The starting design is a 117-residue nanobody, modelled against an XRE-family helix-turn-helix DNA-binding transcriptional regulator from Tissierellia. The target sequence may be just one domain of that protein.

Starting nanobody: QWQLVESGGGLVQAGGSLRLSCTASGFTSSMDIAGWYRQTAGNEREWVAFILSEGLRKYADSVKGRFTISRDNAKNTVYLQMNSLKPEDTAVYYCAALDLSTDLLSWGQGTPVTVSS

Target: MEKIKLGQTIKKYRIKKGITIRELSQTTSISTGFIGDIEANRSRPSYENLVKLVQALDIPIEDIFTTNK

Predicted structure:
């Protein structure tokens, strides 16, 4: 089993898309504080929040399984 | 602790079909993101298909239009329907799943598929 660091992937694609945490918060209805916690790996997104983030950021699903390259 | 168990592999003629199943057993809460990989002898494991939701599925180019990934949450099971099989689809197929409550990625032990010409 491997521990996955989702926050790094989410932050990568937010920066690639060129949007702020506030802008992502408005699109997903996830609070800015919680997005910050998710990106720093301090908190885990729920399934529903992950779906929103993947859709808002166009995250390739295969990159969610990344080991951070 | 939980385990992923693959089933449905075997020997099939080219042009045939198989349906692989991957069931989480033990103490599992959910298979929040699931996918299939395959590996041939002497090569690295390659991804085949992933599912996050009904509308968020992705396939490797080599299998698009022939393979379909699906999920049955009531059974905690992910399926790979493999149609129009080719000899180059011969591999050991591995299930992988991410549990968001733990951030743990788990792998199955693999189910062999052989496609004869």
């Amino acid at each position: 089993m491997e521990k996955i660091k989702l926050g790094q992937t989410i932050k990568k694609y937010r920066i690639k898309k060129g949007i702020t945490i506030r802008e992502l918060s408005q699109t997903t209805s996830i609070s800015t504080g919680f997005i910050g916690d998710i990106e720093a790996n301090r908190s885990r997104p729920s399934y529903e929040n992950l779906v929103k983030l993947v859709q808002a950021l166009d995250i390739p699903i295969e990159d969610i399984f990344t080991t951070n390259k | 602790q939980w385990q992923l168990v693959e089933s449905g592999g075997g020997l099939v003629q080219a042009g045939g079909s198989l349906r692989l199943s991957c069931t989480a057993s033990g103490f599992t809460s959910s298979m929040d993101i699931a996918g299939w990989y395959r590996q041939t002898a002497g090569n690295e494991r390659e991804w085949v298909a992933f599912i996050l939701s009904e509308g968020l599925r992705k396939y490797a180019d080599s299998v698009k239009g022939r393979f379909t990934i699906s999920r049955d949450n009531a059974k905690n099971t992910v399926y790979l329907q493999m149609n129009s099989l080719k000899p180059e689809d011969t591999a050991v197929y591995y299930c992988a799943a991410l549990d968001l409550s733990t951030d743990l990625l788990s792998w199955g032990q693999g189910t062999p598929v052989t496609v004869s010409s």

All structures and binding outcomes here come from computational prediction, and none has been measured. Residues are numbered sequentially along each chain, without an antibody numbering scheme.

The nanobody covers a largely hydrophobic face of the target. Its CDR1 residue Ile33 and CDR2 residues Phe50, Leu52 and Leu56 lie across a patch that includes target Tyr47, Leu50, Val51, Ile61 and Phe65, while binder Lys58 pairs with target Glu62. CDR3 runs beside the target's N-terminal segment, where binder Asp103 and Leu105 make backbone hydrogen bonds to target Ile4 and Glu2. Each trial makes one or more swaps in the working design, the best nanobody so far, and is judged against it.

Q: What happens with D32K+L52H+S106R? Binder Leu52 rests against target Tyr47, Val51 and Val54, and its backbone hydrogen-bonds to that tyrosine. Binder Asp32 and Ser106 only graze target Tyr47 and Met1, respectively.

A: The combination is predicted to diminish binding and is dropped. The nanobody cannot be placed reliably, so its new contacts are unknown. A polar histidine may suit the hydrophobic patch poorly, but either added positive charge could also be responsible.

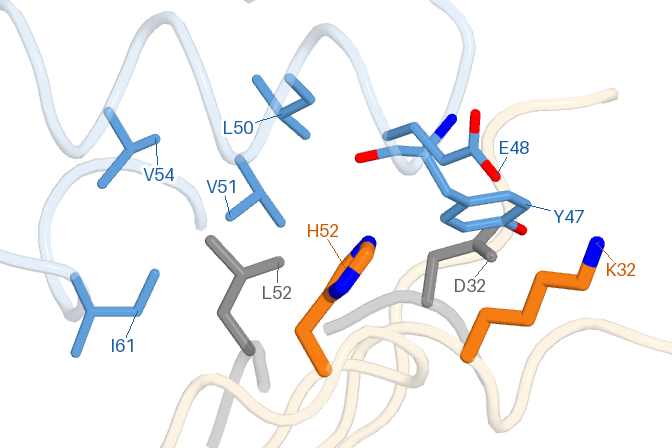
L52H and D32K are shown with old side chains in gray, new ones in orange, and target residues, including Tyr47, Val51 and Val54, in blue. In every panel, a dashed line is a polar contact in that particular model; the text goes by what most predictions agree on, which may be fewer bonds.

Q: How does L52M+L56F+S101Y fare? Besides Leu52, it replaces binder Leu56, which lies against target Val51 and Gln55, and binder Ser101, which brushes target Arg44.

A: This variant is expected to be a weaker binder, so the starting design stays. No dependable binding arrangement emerges. The longer or bulkier side chains may crowd the interface, though their effects cannot be separated.

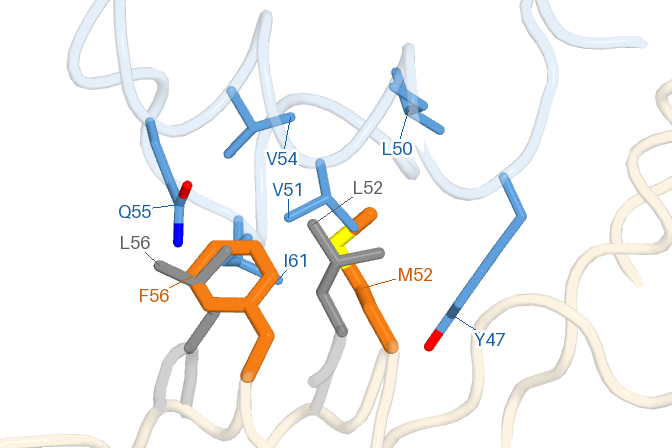
L52M and L56F appear beside target Tyr47, Val51, Val54 and Gln55.

Q: What about L52V alone, which shortens the binder leucine that meets target Tyr47, Val51 and Val54?

A: The swap is predicted to be damaging and is not kept. The modelled placement is again uncertain. Valine is hydrophobic too, but branches closer to the backbone, so this position probably depends on leucine's reach and shape.

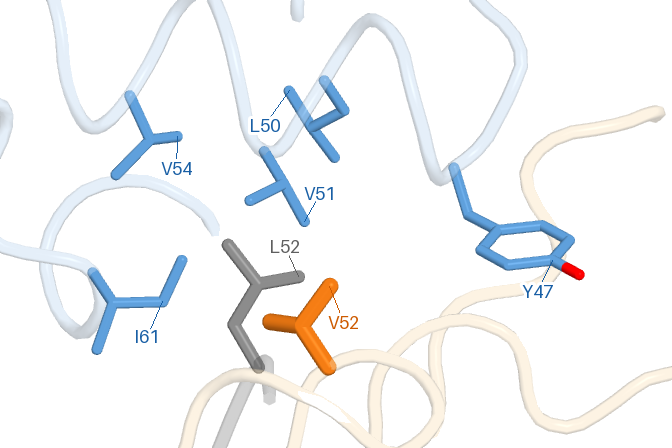
L52V is drawn with target Tyr47, Leu50, Val51, Val54 and Ile61.

Q: What does I33V do in CDR1, where the binder's isoleucine touches target Leu50, Ile64 and Phe65?

A: It is predicted to boost binding and enters the working design. Val33 keeps the contact with target Phe65, and binder Trp107, in the framework, gains a hydrogen bond to target Glu2. The local contacts do not explain the gain, though a smaller side chain may let the nanobody settle more comfortably.

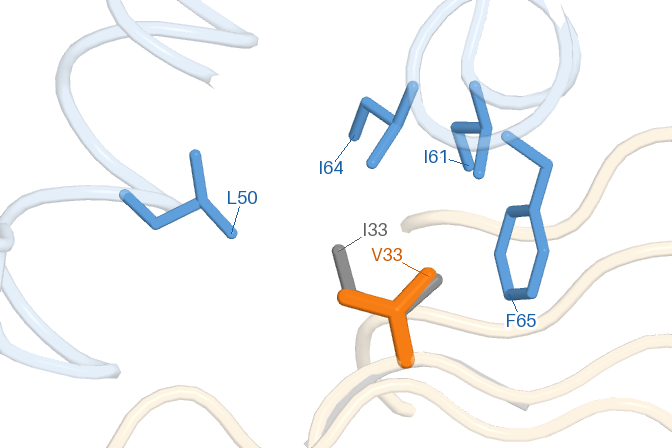
I33V is shown among target Leu50, Ile61, Ile64 and Phe65.

Q: Does L56I matter? In the working design, binder Leu56 now leans on target Gln55.

A: The swap is predicted to be tolerated, with no clear change, and leucine stays. Ile56 reaches target Val54 and Ile61 as well as Gln55. Touching more residues need not help, perhaps because the two isomers bury a similar amount of hydrophobic surface.

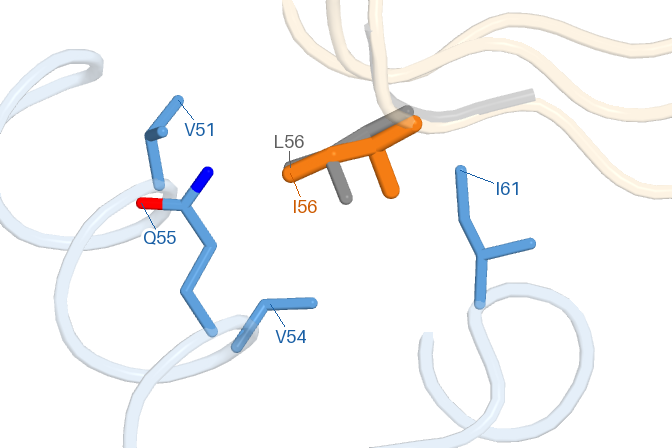
L56I appears near target Val51, Val54, Gln55 and Ile61.

Q: What follows from S101K in CDR3, where the backbone of binder Ser101 hydrogen-bonds to target Arg44?

A: The two designs are about level by the score, so serine remains. Lys101 has only a glancing contact with target Arg44. Its flexible side chain may keep the added charge out in solvent, away from the arginine.

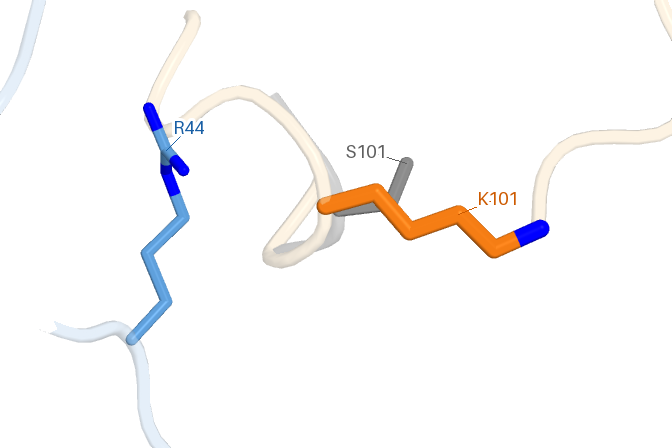
S101K is drawn beside target Arg44.

Q: How does S53L turn out, given that binder Ser53 only skims target Tyr47?

A: It is inferior by the score and is set aside. Leu53 makes fuller contact with target Tyr47, but binder Arg71 loses its hydrogen bond to that tyrosine, and binder Leu98 loses touch with target Leu6. The added bulk seems to disturb more useful interactions than it supplies.

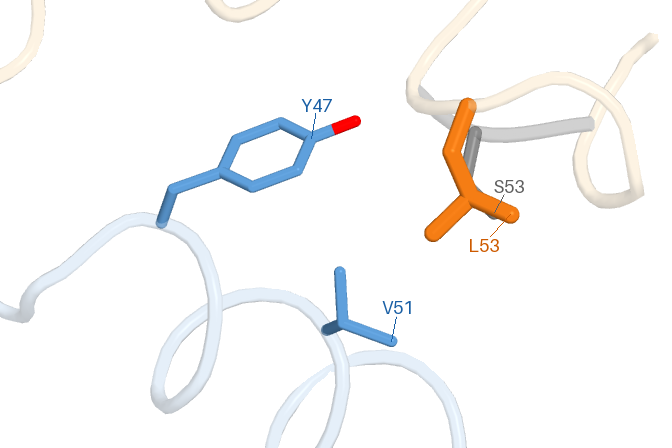
S53L is shown next to target Tyr47 and Val51.

Q: What comes of L56M+L100R+L105V? Binder Leu56 touches target Gln55, and binder Leu100 touches target Tyr47 and Leu50. Binder Leu105 lies against target Glu2, Ile4 and Phe65, with a backbone hydrogen bond to the glutamate.

A: The result is expected to be a far weaker binder and is discarded. There is no trustworthy model of its contacts. Arginine would bring a charge to a hydrophobic spot, and valine may fall short of target Ile4 and Phe65, but no single swap can be blamed.

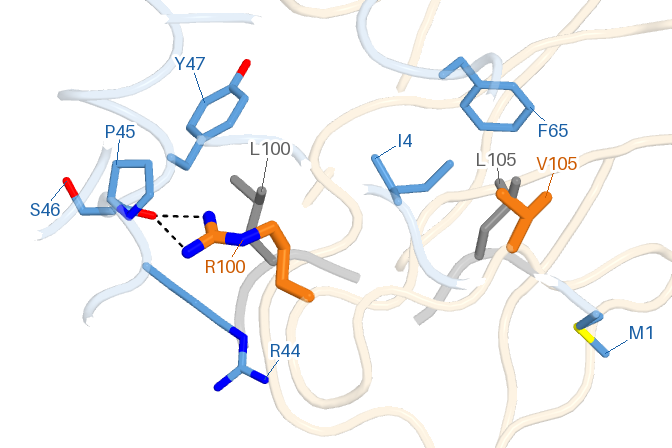
L105V and L100R appear with target residues including Ile4, Arg44, Tyr47 and Phe65.

Q: What is the effect of A96F, where the binder's small Ala96 sits against target Phe65?

A: It is predicted to diminish binding sharply, and alanine stays. The complex can no longer be modelled with confidence. Aromatic rings often stack well, but the target's ring probably already fills the space that a second one would need.

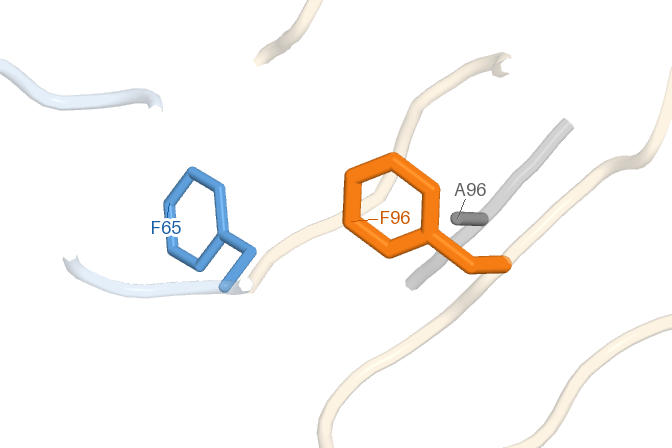
A96F is drawn with target Phe65.

Q: And S106W, at a binder serine that now contacts target Met1?

A: Predicted binding is essentially unchanged, and the swap is not carried forward. Trp106 also touches target Met1, while binder Leu105 loses its close packing against target Glu2. The very end of the target chain probably offers little surface for burying a large ring.

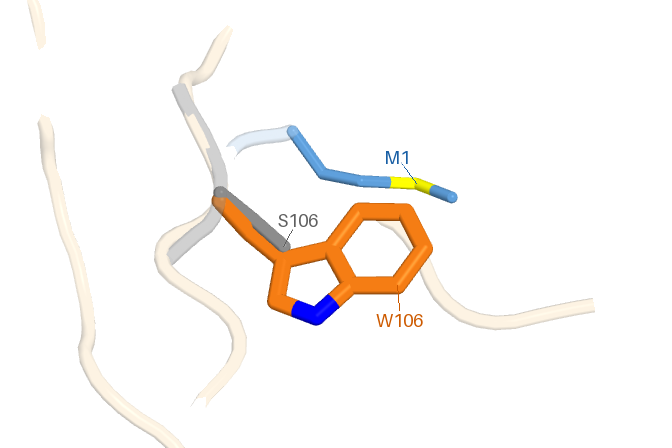
S106W is shown beside target Met1.

Q: What does D103E change? Binder Asp103 touches target Lys3, forms a salt bridge with target Arg44 and shares a backbone hydrogen bond with target Ile4.

A: The swap is predicted to be advantageous and joins the working design. Glu103 keeps the backbone bond and still touches target Arg44, but its salt bridges now go to target Lys3 and Lys5. Elsewhere, binder Leu56 picks up target Val54, while binder Leu98 and Ser106 let go of target Leu6 and Met1. The extra methylene plausibly gives the carboxylate better reach into this basic cluster.

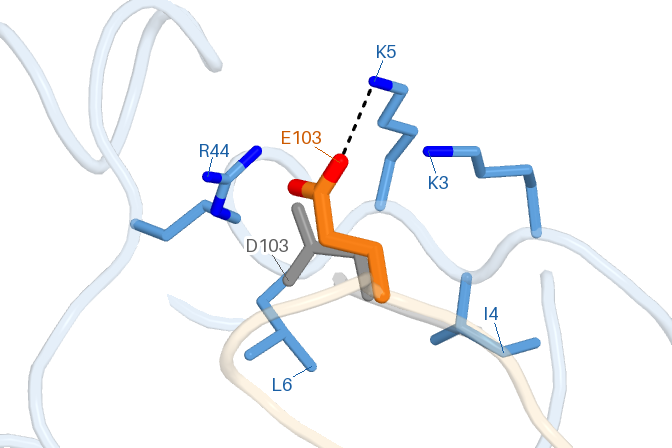
D103E appears among target Lys3, Ile4, Lys5 and Arg44.

Q: How does F50M compare, replacing the binder ring that lies against target Ile61, Glu62 and Phe65?

A: It is superior by the score and is carried forward. Met50 touches the same target residues, and new contacts form around it: binder Tyr37 meets target Phe65, and binder Leu52 and Lys58 meet target Ile61. A flexible hydrophobic chain in place of a rigid ring may let these neighbours close in.

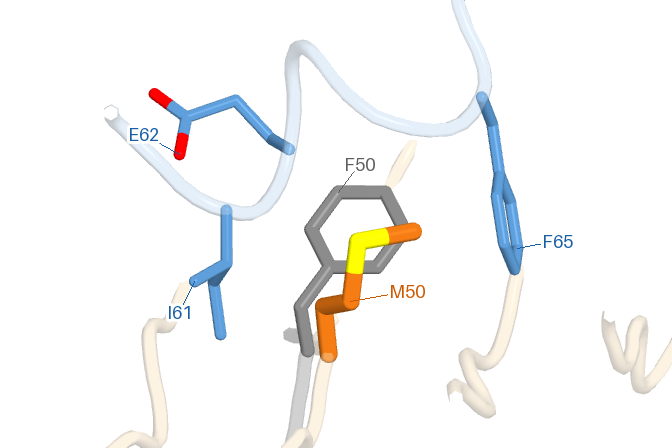
F50M is drawn with target Ile61, Glu62 and Phe65.

Q: What if M50Y replaces that methionine where it meets target Ile61, Glu62 and Phe65?

A: This is predicted to be severely damaging, so Met50 stays. Tyr50 has the same partners, but binder Lys58 parts from target Ile61 and binder Leu98 from target Phe65. A ring may hold the surfaces apart again, and tyrosine adds a hydroxyl that could be costly to bury.

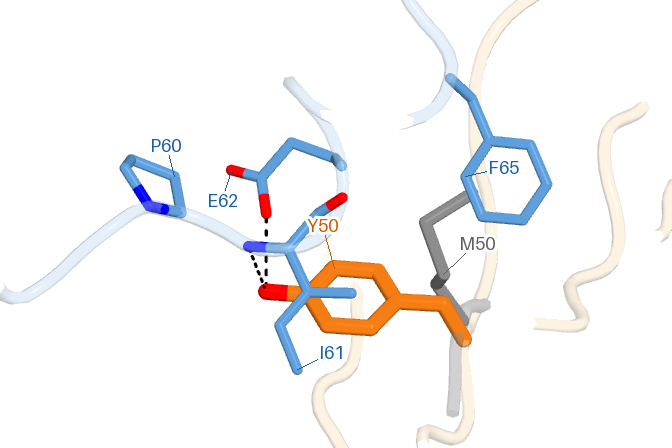
M50Y is shown near target Pro60, Ile61, Glu62 and Phe65.

Q: How does L56I behave now that binder Leu56 touches target Val54 as well as Gln55?

A: It is again about even by the score, and leucine is retained. Ile56 adds a contact with target Ile61, as before. Matching results in two backgrounds suggest that this position accepts either branched shape.

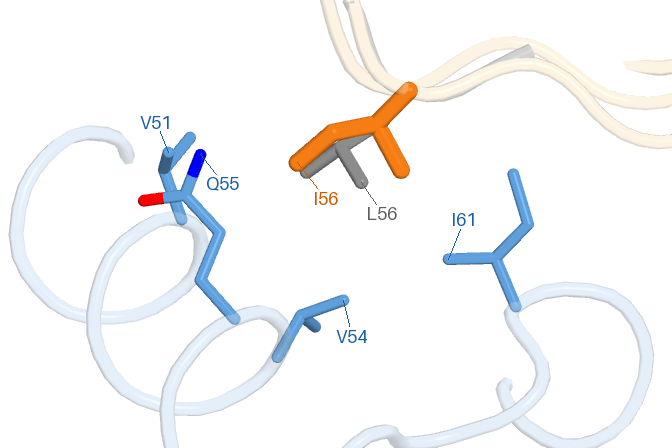
L56I is drawn alongside target Val51, Val54, Gln55 and Ile61.

Q: What results from A34V+G55T+K58S? Binder Ala34 grazes target Phe65, and binder Gly55 has no consistent partner. Binder Lys58 lies against target Ile61 and Glu62, forming a salt bridge with the latter.

A: The variant is expected to be a stronger binder, and all three swaps enter the working design. Ser58 still touches target Ile61 and replaces the salt bridge with a hydrogen bond to target Glu62. Binder Val34 and Thr55 only brush target Phe65 and Gln55, respectively. A short serine may cost less to hold still than a lysine, or the other swaps may steady the nanobody, but the credit cannot be divided.

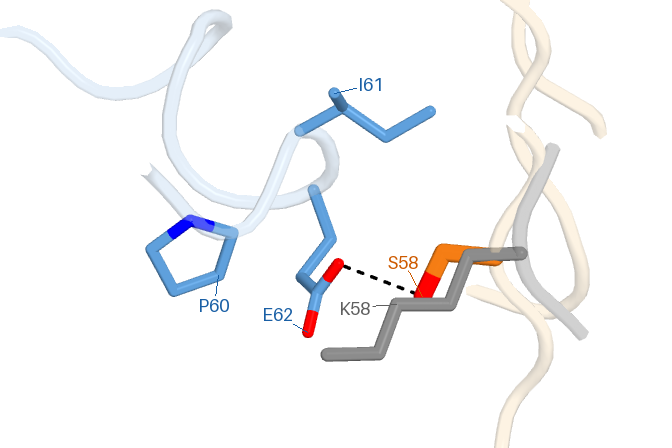
K58S appears beside target Pro60, Ile61 and Glu62.

Q: What does L100W do where the binder's leucine rests on target Tyr47 and Leu50?

A: It is far inferior by the score and is rejected. Trp100 spreads over target Leu6, Arg44, Tyr47, Leu50 and Phe65, with hydrogen bonds to target Arg44 and the backbone of target Pro45. The nanobody shifts, gaining polar links from its Asp32, Thr55 and Glu103. However, binder Val33, Tyr37 and Leu52 lose their packing against target Ile64, Phe65 and Tyr47, respectively. The large ring seems to win its contacts at the expense of the wider hydrophobic fit.

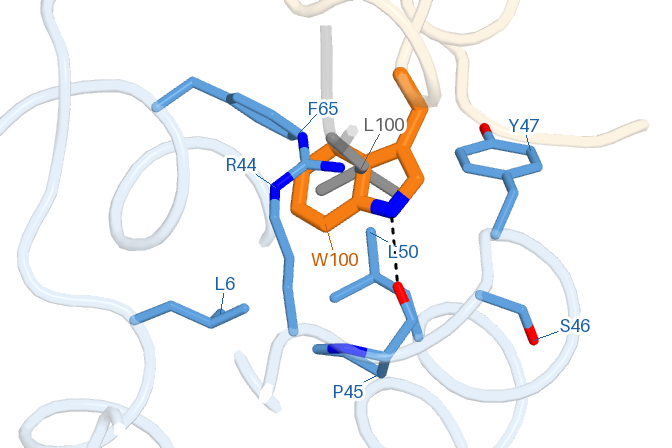
L100W is shown with target residues including Leu6, Arg44, Pro45, Tyr47, Leu50 and Phe65.

Q: How does A96V fare, a more modest enlargement of the binder alanine that faces target Phe65?

A: Weaker binding is predicted, and Ala96 remains. Val96 still touches target Phe65, so the contacts alone give no explanation. With valine predicted to hurt and phenylalanine to hurt greatly, limited room is the likely reason.

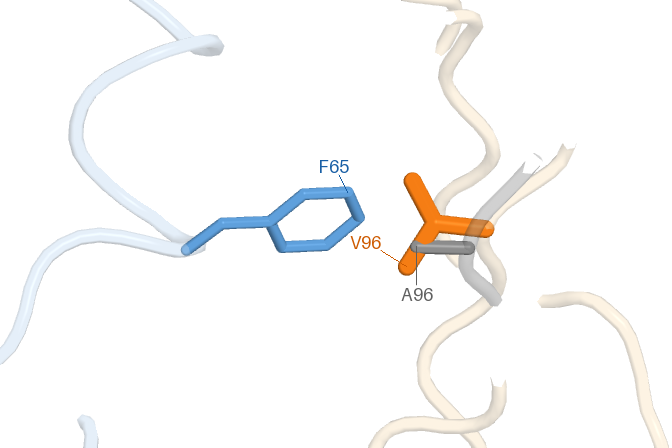
A96V is drawn next to target Phe65.

Q: What happens with E103R? Binder Glu103 now touches target Lys3, Lys5 and Arg44, with a salt bridge to target Lys5 and a backbone hydrogen bond to target Ile4.

A: Reversing the charge is predicted to diminish binding, so glutamate stays. Arg103 keeps the backbone bond and adds a hydrogen bond to the backbone of target Asn41, but it loses the salt bridge and sits close to target Arg44. Lost attraction and new repulsion probably outweigh the added bond.

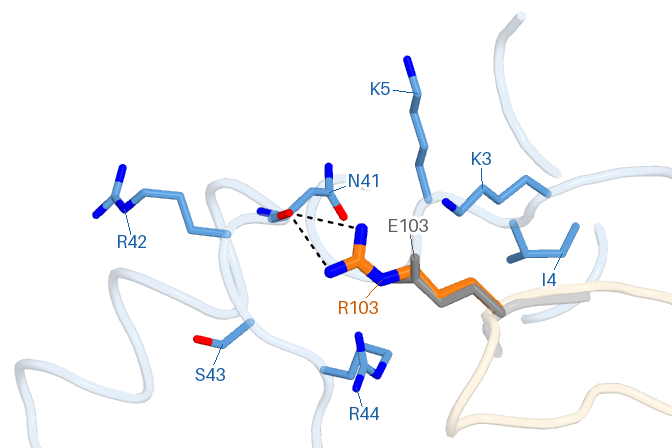
E103R appears among target Lys3, Ile4, Lys5, Asn41 and Arg44.

The best design overall carries I33V+A34V+F50M+G55T+K58S+D103E. It is expected to be a far stronger binder than the starting design, and its interface is modelled with confidence.

Final nanobody: QWQLVESGGGLVQAGGSLRLSCTASGFTSSMDVVGWYRQTAGNEREWVAMILSETLRSYADSVKGRFTISRDNAKNTVYLQMNSLKPEDTAVYYCAALDLSTELLSWGQGTPVTVSS

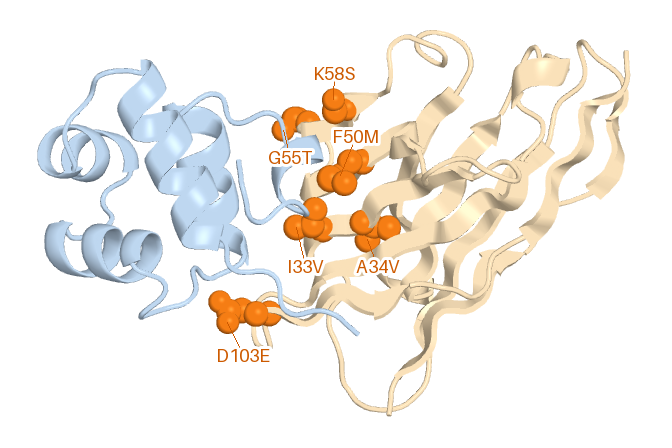
The whole final complex is shown with the target in pale blue, the binder in pale orange, and side chains that differ from the start as orange spheres.

Against this target, the predictions favor hydrophobic side chains of moderate size over the face formed by target Tyr47, Leu50, Val51, Val54, Ile61, Ile64 and Phe65. On the binder, that means valine at 33, flexible methionine at 50, leucines at 52 and 100, and a small alanine at 96. Binder Tyr37, Leu98 and Leu105 complete the surroundings of target Phe65.

Around that core, they favor an acid at binder position 103, preferably glutamate, facing target Lys3, Lys5 and Arg44. The best model also keeps CDR3's backbone hydrogen bonds to target Glu2 and Ile4, and gives target Glu62 a polar partner in binder Ser58, though that swap is only tested in combination. Binder positions 56, 101 and 106 each tolerate the single swap tried, without benefit. The predictions argue against a shorter side chain at binder position 52, added bulk at 53, 96 or 100, tyrosine at 50 and a positive charge at 103. Extra contacts at one residue appear to matter less than letting its neighbours stay seated.